Binding an Enterobacterales fimbrial protein: an antibody design, substitution by substitution

Our target is a fimbrial protein from Enterobacterales, possibly one domain of it.

Target sequence: MWKRGSRSTEGQIVKLGQVRTAKLAKAGDFSENTNFTIQLNDCDSKVASTAKVAFTGVSAAGQDDVLAVSSSSAGGAKNVGIQILDSKSAPMSFDGAGFGNATKLHDGKNIIPFQARYYALGATEPGIANANATFAVQYE

Starting antibody, heavy-chain and light-chain variable domains: VH: DVQLQESGPSLVKPSQTLSLTCSVTGDSISNGELSWIRKFPGNRLEYMGFVNAKGETGYNPSLKSRISITRDTSKNQYYLDLNSVTTEDTATYYCANLQLDYWGQGTLVTVSA VL: DIVLTQSPATLSVTPGNSVSLSCRASQSVDIFLHWYQQKSHESPRLLIKYADMRLSGIPSRFSGSGSGTDFTLSINSVETEDFGMYFCQQSKDYLYTFGGGTKLEIK

Folding the sequences together gives this model.
Amino acid sequence: MWKRGSRSTEGQIVKLGQVRTAKLAKAGDFSENTNFTIQLNDCDSKVASTAKVAFTGVSAAGQDDVLAVSSSSAGGAKNVGIQILDSKSAPMSFDGAGFGNATKLHDGKNIIPFQARYYALGATEPGIANANATFAVQYE
Amino acid sequence: DVQLQESGPSLVKPSQTLSLTCSVTGDSISNGELSWIRKFPGNRLEYMGFVNAKGETGYNPSLKSRISITRDTSKNQYYLDLNSVTTEDTATYYCANLQLDYWGQGTLVTVSA
Amino acid sequence: DIVLTQSPATLSVTPGNSVSLSCRASQSVDIFLHWYQQKSHESPRLLIKYADMRLSGIPSRFSGSGSGTDFTLSINSVETEDFGMYFCQQSKDYLYTFGGGTKLEIK
């Protein structure tokens, strides 16, 4: 569960911090990136040589690559969502089928880097911008 | 094998624009990304900024509007422009990928009258 | 800006001995701390990512540890090719910053 743009089947929280609505004034504006990782433990490269990650979450309407913020509570931010970017800064979809770039696996611990940012869907209104996503790993 | 190579003038006069090229071999930059880093005399490293695969940029605030990082995918090159240079911009300039796990060899630029 | 402070500035060592290099961050960078080696007239070479993850091709005598604000690069049984500059770098946010470096030199 993400607080301020979180994800994880393991309950990892990614904190994006605060951003002024002036930075997110129109659709397509975005905040500065925040790095996070998915750690794969106990990998055996003889069993699988690569891994891909896909995220699942509730998309903003009409925007498969923007995660909807939880707006059911009073004080939710408006016209803002969250993007997750892969290691090449490419936005990922939240349909559970958009497996980004493959990562070559080494024996033992592997780190897959991602970035998160706020993304404006229009003129934003201030408030809480939390979201949830889960991920799946496909080994090959 | 992806390789990065910096090129450009070794001497630039104050108030001019420093223009450098990072040439990429071994892969297309259409889906790539790049950073510029400089090392001052005295071994201080400064991250200058990046351009990502979508052409979005992020710049060090200390360089404000003096910096521009661009690319030309048809030439497989990235560019650094730094306007209004002073002698304090004398440094070795490196290009590297966004993750900083591979670097060009660097090019020394001296800013002197 | 996140300031990284490396100590000591210079570390003299006889080959075969082990050393530890320190990097302290002005605020937490979680695990987003990386270590580089730079020899004279060479580009920086990434040794350790994410505090403790040694890159392929880096000798096992190099190791990293720490999280948050305090990080250590250890070199077990220093070899003559290890002399040079060592930098830490944080990638917690987009404005990457580097430490001032530790010079590892022969005693």
């Amino acid at each position: 569960m993400w607080k301020r743009g979180s994800r994880s089947t393991e309950g990892q929280i990614v904190k994006l911090g605060q951003v002024r609505t002036a930075k997110l004034a129109k659709a397509g504006d975005f905040s500065e990136n925040t790095n996070f990782t998915i750690q794969l433990n106990d990998c055996d490269s003889k069993v699988a040589s690569t891994a891909k990650v896909a995220f699942t979450g509730v998309s903003a309407a009409g925007q498969d690559d923007v995660l909807a913020v939880s707006s059911s509570s009073a004080g939710g931010a408006k016209n803002v969502g969250i993007q997750i970017l892969d290691s090449k800064s490419a936005p990922m979809s939240f349909d559970g089928a958009g497996f980004g770039n493959a990562t070559k696996l080494h024996d033992g611990k592997n780190i897959i880097p991602f970035q998160a940012r706020y993304y404006a869907l229009g003129a934003t209104e201030p408030g809480i911008a939390n979201a949830n996503a889960t991920f799946a790993v496909q080994y090959e | 094998d992806v390789q990065l190579q910096e090129s450009g003038p070794s001497l630039v006069k104050p108030s001019q624009t420093l223009s450098l090229t990072c040439s990429v071999t071994g892969d297309s930059i259409s889906n790539g990304e790049l950073s510029w880093i400089r090392k001052f005399p005295g071994n201080r490293l400064e991250y200058m900024g990046f351009v990502n695969a979508k052409g979005e940029t992020g710049y060090n605030p200390s360089l404000k509007s003096r910096i521009s990082i661009t690319r030309d995918t048809s030439k497989n090159q990235y560019y650094l422009d730094l306007n209004s240079v002073t002698t304090e911009d004398t440094a070795t300039y490196y290009c590297a990928n966004l993750q900083l796990d591979y670097w060009g060899q660097g090019t020394l630029v001296t800013v002197s009258a | 800006d996140i300031v990284l402070t490396q100590s000591p500035a210079t570390l003299s060592v006889t080959p075969g001995n082990s050393v530890s290099l320190s990097c302290r961050a002005s605020q937490s960078v979680d695990i987003f701390l990386h270590w580089y080696q730079q020899k004279s007239h060479e580009s920086p070479r990434l040794l350790i990512k994410y505090a403790d993850m040694r890159l392929s091709g880096i000798p096992s005598r190099f190791s990293g540890s720490g999280s948050g604000t305090d990080f250590t690069l250890s070199i077990n049984s220093v070899e003559t090719e290890d002399f040079g500059m060592y930098f830490c770098q944080q990638s917690k946010d987009y404005l990457y910053t580097f430490g001032g470096g530790t010079k590892l030199e022969i005693k």

Everything here, structures and binding changes alike, is computed by a model that scores predicted interfaces, and nothing has been measured. Residue numbers simply count along each chain as shown.

We begin with heavy-chain E33->D, in CDR-H1. The model can't place the starting antibody on the target with confidence, so we can't say what E33 touches. Against the starting design, E33->D is predicted to leave the binder essentially unchanged. The mutant has no reliable placement either. Both side chains are acids, differing by a little length, which may be why so little moves. The starting design stays the best design so far.

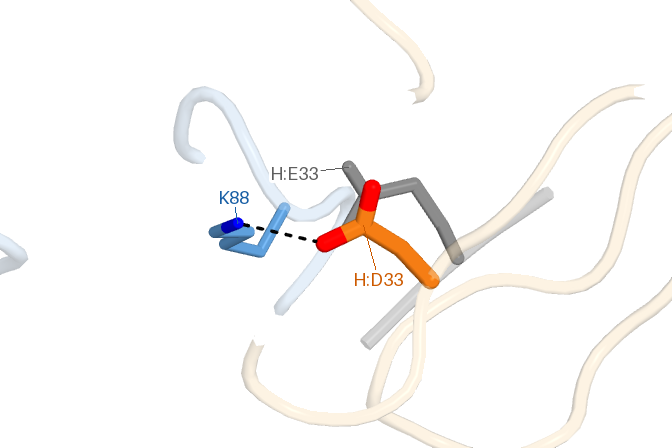
Heavy-chain E33->D near target K88, with the old side chain in gray, the new one in orange and the target in blue. Each close-up shows one of several predicted models, with close polar atoms joined by dashes; some don't hold up in repeat predictions, and the text doesn't count them.

Next is light-chain K92->Q, in CDR-L3. The old lysine's contacts are still unresolved. For the K92->Q mutant, the interface with the target is predicted to bind worse than the starting design, which we keep. No trustworthy contacts appear for Q92. Glutamine is polar but uncharged, so the loss of lysine's positive charge is a plausible reason.

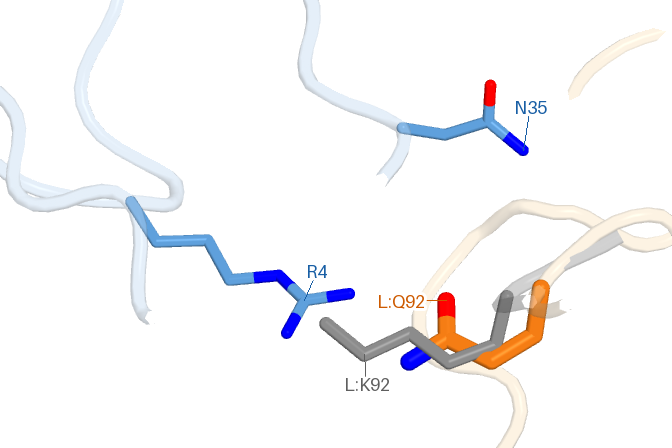
Light-chain K92->Q, with target residues R4 and N35.

Now heavy-chain E56->G, in CDR-H2. Again, we have no dependable view of what E56 touches. Here's the takeaway for E56->G: predicted binding deteriorates, and the starting design carries on. The mutant's placement is uncertain too. Glycine takes away both the negative charge and the side chain, so whatever E56 contributes probably goes with them.

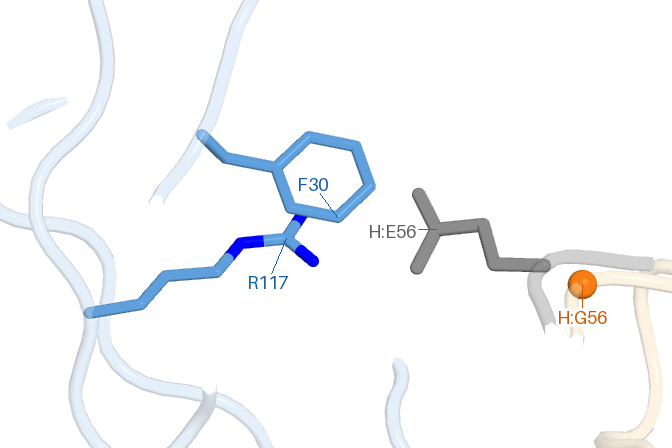
Heavy-chain E56->G, with target residues F30 and R117.

Over to the light chain: D52->Y, in CDR-L2, where the aspartate's partners are also unresolved. We try D52->Y, and binding to the target drops, per the model. The starting design remains in place. Tyrosine is bigger and carries no charge, and losing the acid may be what hurts, though no reliable contacts are there to confirm it.

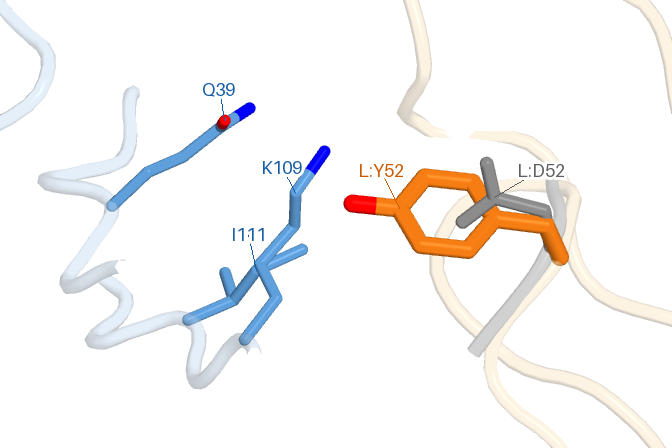
Light-chain D52->Y, with target residues Q39, K109 and I111.

One position along in CDR-L2 is light-chain M53->R. The methionine's contacts can't be read with confidence. Against the best design so far, still the starting one, M53->R is predicted to leave a poorer binder, so methionine stays. The substitution swaps a greasy side chain for a charged one, and this spot may not welcome a positive charge. The mutant's own contacts are unresolved.

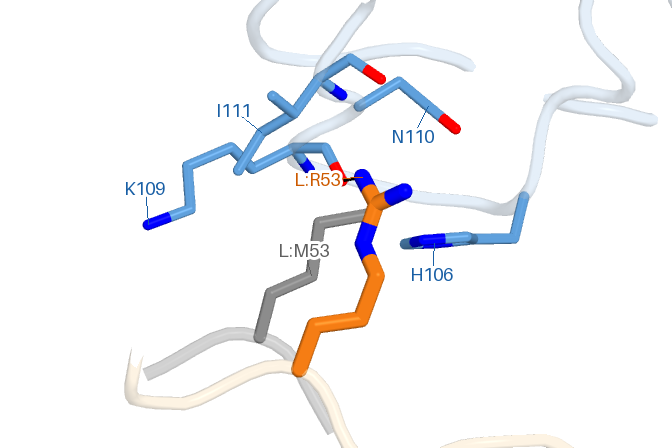
Light-chain M53->R, with target residues H106, K109, N110 and I111.

Back in CDR-H2, we make heavy-chain K54->R. There is no settled picture of what K54 touches. For the K54->R mutant, the interface is predicted to bind better, and R54 is carried forward. Now we do get contacts: R54 lies against target P91, with the like charge of target R117 close by. The charge is the same as before, so arginine's broader, flatter end may simply cover P91 better.

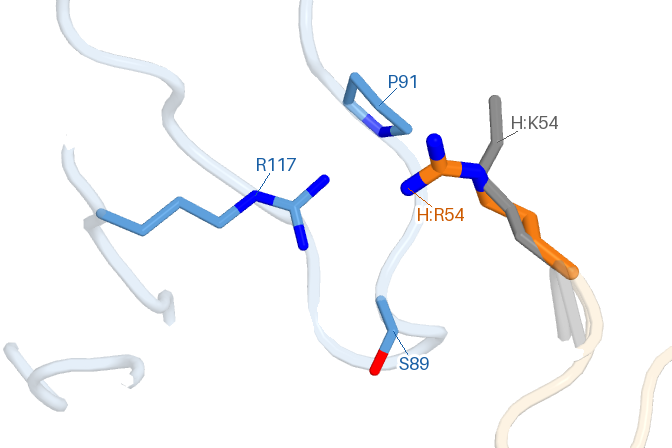
Heavy-chain K54->R, with target residues S89, P91 and R117.

With R54 in place, we turn to light-chain Y50->K, in CDR-L2. Y50 rests against target I111. Here's the takeaway for Y50->K: predicted binding deteriorates by a wide margin, and Y50 stays. The model no longer finds a reliable placement. Lysine gives up the aromatic ring and puts a charge where a greasy isoleucine sits, which is a likely mismatch.

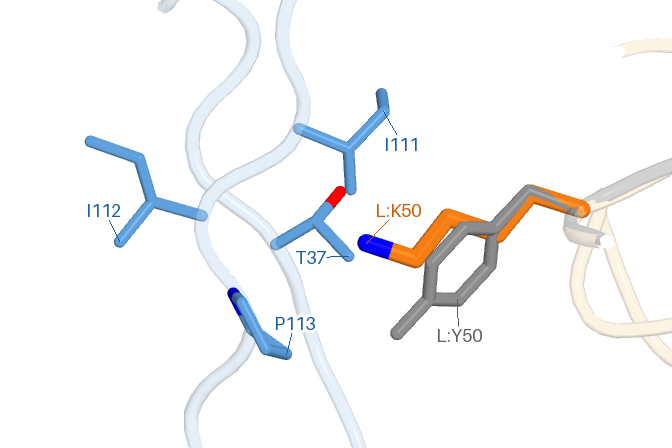
Light-chain Y50->K laid onto the earlier design's pose, with target residues T37, I111, I112 and P113.

This mutant combines three substitutions: heavy-chain R54->H + light-chain K92->H + light-chain Y94->L. R54 covers target P91, near R117. K92 makes a backbone-to-backbone hydrogen bond with target N35, and Y94 lies against target E32. We try all three, and binding drops a long way, per the model. None is kept. The contacts become unreadable, and we can't split the blame. All three side chains do shrink, so lost reach is one possibility.

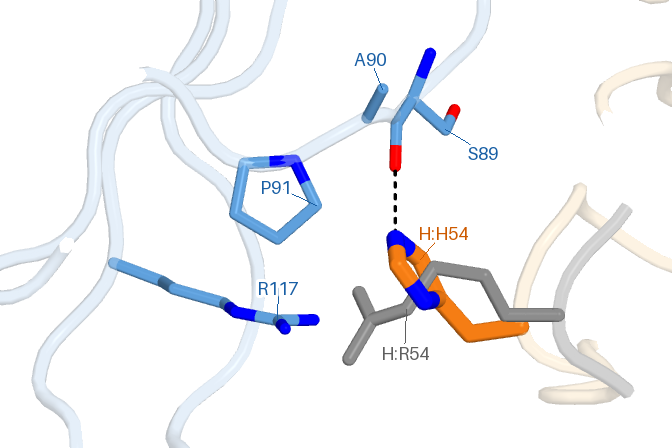
Heavy-chain R54->H, with target residues S89, A90, P91 and R117.

Another triple: heavy-chain E33->L + light-chain Y50->F + light-chain Y94->L. In the best design so far, E33 sits against target K88 and hydrogen-bonds to target S89, while Y50 covers I111 and Y94 covers E32. Against that design, the triple is predicted to leave a far poorer binder, and we set it aside. No dependable contacts survive. Leucine can't offer K88 a negative charge, which may matter, but the three changes can't be separated.

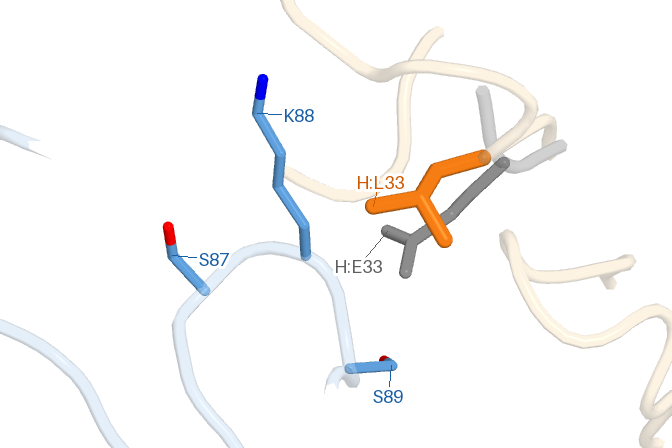
Heavy-chain E33->L, with target residues S87, K88 and S89.

Next, light-chain F32->G, in CDR-L1. F32 lies across target N35, F36 and T37. For the F32->G mutant, the interface is predicted to bind better, and G32 is carried forward. Yet glycine makes no steady contact with the target, so the contacts don't explain the gain. One guess is that the phenylalanine ring is too bulky for this spot.

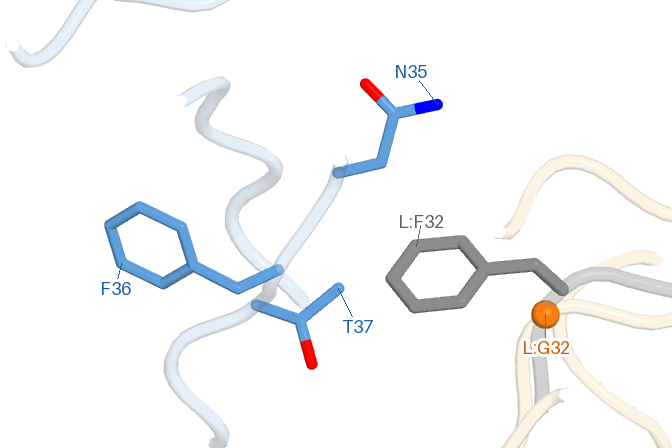
Light-chain F32->G, with target residues N35, F36 and T37.

We go back to CDR-L3 for light-chain Y94->D. Y94 covers target E32, and its backbone hydrogen-bonds to the backbone of target N33. Here's the takeaway for Y94->D: predicted binding deteriorates sharply, and Y94 stays. The placement is lost as well. An aspartate here brings a negative charge toward the negative E32, so repulsion is a reasonable suspect.

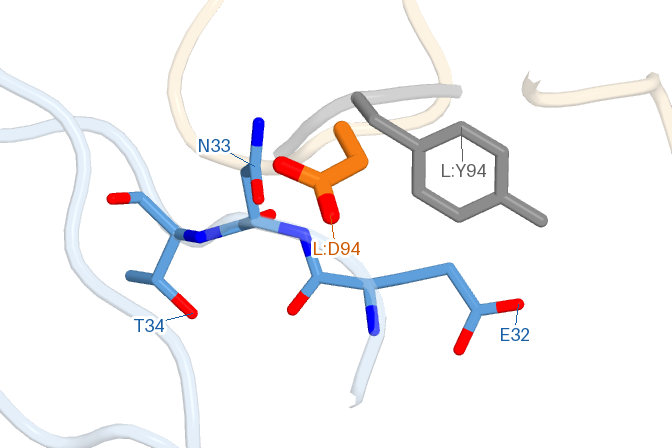
Light-chain Y94->D laid onto the earlier design's pose, with target residues E32, N33 and T34.

Three light-chain substitutions together now: Y50->I + M53->K + Y94->E. Y50 lies against target T37 and I111, M53 against K109 and I111, and Y94 against E32, with its backbone bond to N33. We try the set, and binding falls heavily, per the model. We keep the earlier residues. There is no reliable placement to inspect. Two of the changes may set like charges facing each other, K53 near K109 and E94 near E32, but no single one can be blamed.

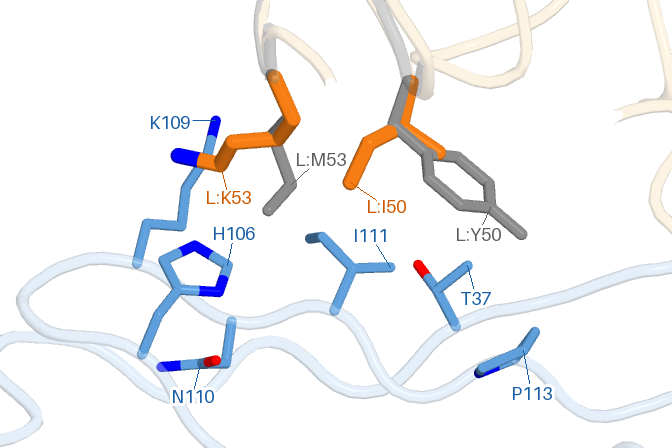
Light-chain Y50->I and M53->K laid onto the earlier design's pose, with target residues T37, H106, K109, N110, I111 and P113.

Light-chain position 32 again, this time G32->L. The glycine makes no steady contact. Against the best design so far, G32->L is predicted to leave a better binder, and L32 goes forward. Leucine settles against target N35. It is smaller than the original phenylalanine but fills more space than glycine, so a middling size may suit this position.

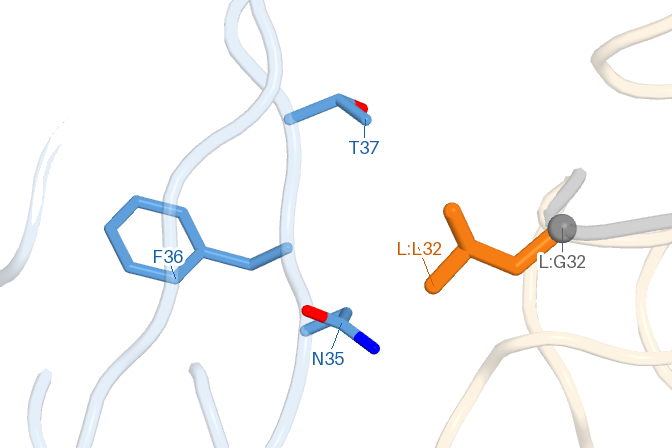
Light-chain G32->L, with target residues N35, F36 and T37.

Here we combine heavy-chain D101->G, in CDR-H3, with light-chain D93->K + Y94->E, in CDR-L3. D101 has no steady contact, D93 only grazes target N33 and N35, and Y94 covers E32 and keeps its backbone bond to N33. For this triple mutant, the interface is predicted to bind better, and all three substitutions are carried forward.

K93 forms a salt bridge with target E32, lies against T34, and hydrogen-bonds to T34 and to the backbone of K15 and L16. E94 keeps the backbone bond to N33 and adds side-chain hydrogen bonds to N33 and Q115. Nearby, K92 and Y96 also pick up contacts, with T34 and N35. G101 still touches nothing steadily. A lysine facing E32 is an appealing explanation, and it could also offset the acid at 94, but the three arrive together and share the credit.

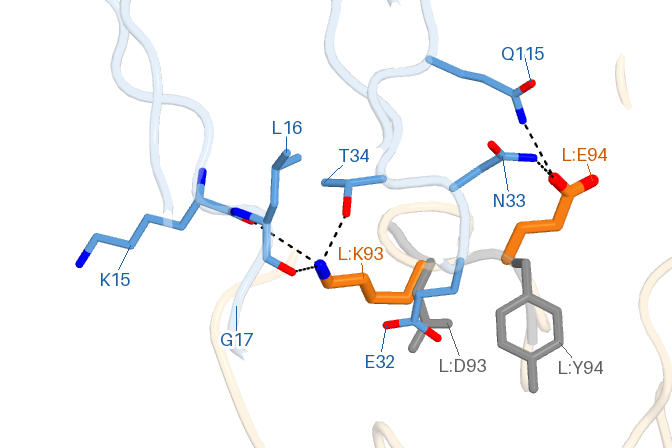
Light-chain D93->K and Y94->E, with target residues K15, L16, G17, E32, N33, T34 and Q115.

Now light-chain I31->T, in CDR-L1. I31 just grazes target T37 and I111. Here's the takeaway for I31->T: predicted binding holds about steady, and I31 stays. T31 makes no steady contact, while neighboring Y50 gains some packing on T37. So little rests on I31 that a smaller, more polar side chain may cost little.

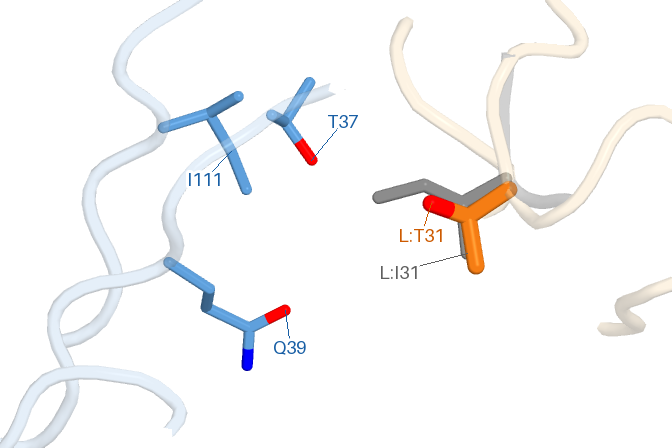
Light-chain I31->T, with target residues T37, Q39 and I111.

We follow with heavy-chain F50->W + light-chain L32->I + light-chain Y50->G. Heavy-chain F50 brushes target N33, L32 sits against N35, and light-chain Y50 covers I111. We try the three, and binding drops steeply, per the model, so none is kept.

Some contacts actually grow: W50 reaches target F30, I32 spreads over N35, F36 and T37, and heavy-chain R54 bonds to the backbone of S89. On the other side, G50 touches nothing steadily, and heavy-chain N52 comes away from S89. Losing the tyrosine's cover over I111 may outweigh the gains, though the mix prevents a firm verdict.

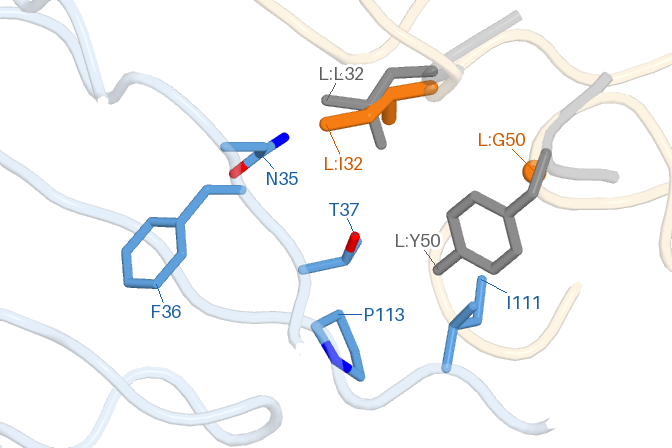
Light-chain L32->I and Y50->G, with target residues N35, F36, T37, I111 and P113.

That leaves the triple with G101, K93 and E94 as the overall best. It also carries heavy-chain R54 and light-chain L32, and it is predicted to bind far better than the starting antibody.

Final design, both chains: VH: DVQLQESGPSLVKPSQTLSLTCSVTGDSISNGELSWIRKFPGNRLEYMGFVNARGETGYNPSLKSRISITRDTSKNQYYLDLNSVTTEDTATYYCANLQLGYWGQGTLVTVSA VL: DIVLTQSPATLSVTPGNSVSLSCRASQSVDILLHWYQQKSHESPRLLIKYADMRLSGIPSRFSGSGSGTDFTLSINSVETEDFGMYFCQQSKKELYTFGGGTKLEIK

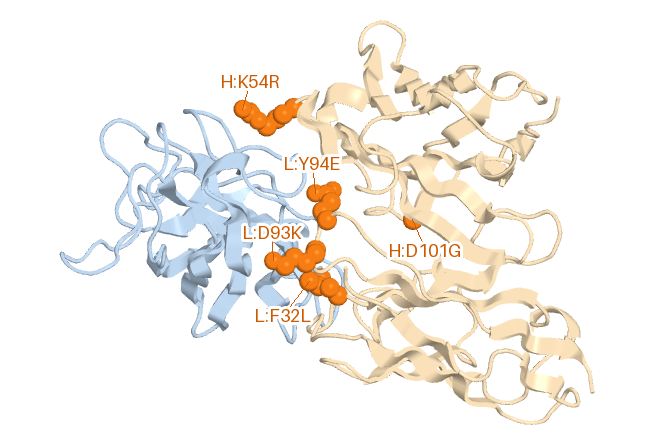
The whole final complex, with the target in pale blue, the binder in pale orange and the side chains that differ from the start as orange spheres.

So what does this target want from a binder? In light-chain CDR-L3, the predictions favor lysine at 92, over T34 and N35, and lysine at 93, facing the acid E32. Glutamate at 94 appears in the best design only alongside K93. Without that lysine, aspartate at 94 fares far worse, and so does a triple containing glutamate.

In light-chain CDR-L2, they favor keeping tyrosine at 50 over I111, since every mutant that replaces it does far worse, though only lysine is tested alone. They also favor an acid at 52, which pairs with K109, and an uncharged, greasy methionine at 53. At light-chain 32, leucine is preferred to glycine, and glycine to phenylalanine.

On the heavy chain, they favor arginine at 54 against S89 and P91, and glutamate at 56, which pairs with R117 and lies against F30. An acid at 33 looks safe, while leucine there is seen only in a failing triple. Light-chain 31 seems forgiving, and the value of G101 stays open.

What to avoid, on these predictions, is extra positive charge near K109, an acid near E32 with no lysine beside it, and anything that uncovers I111.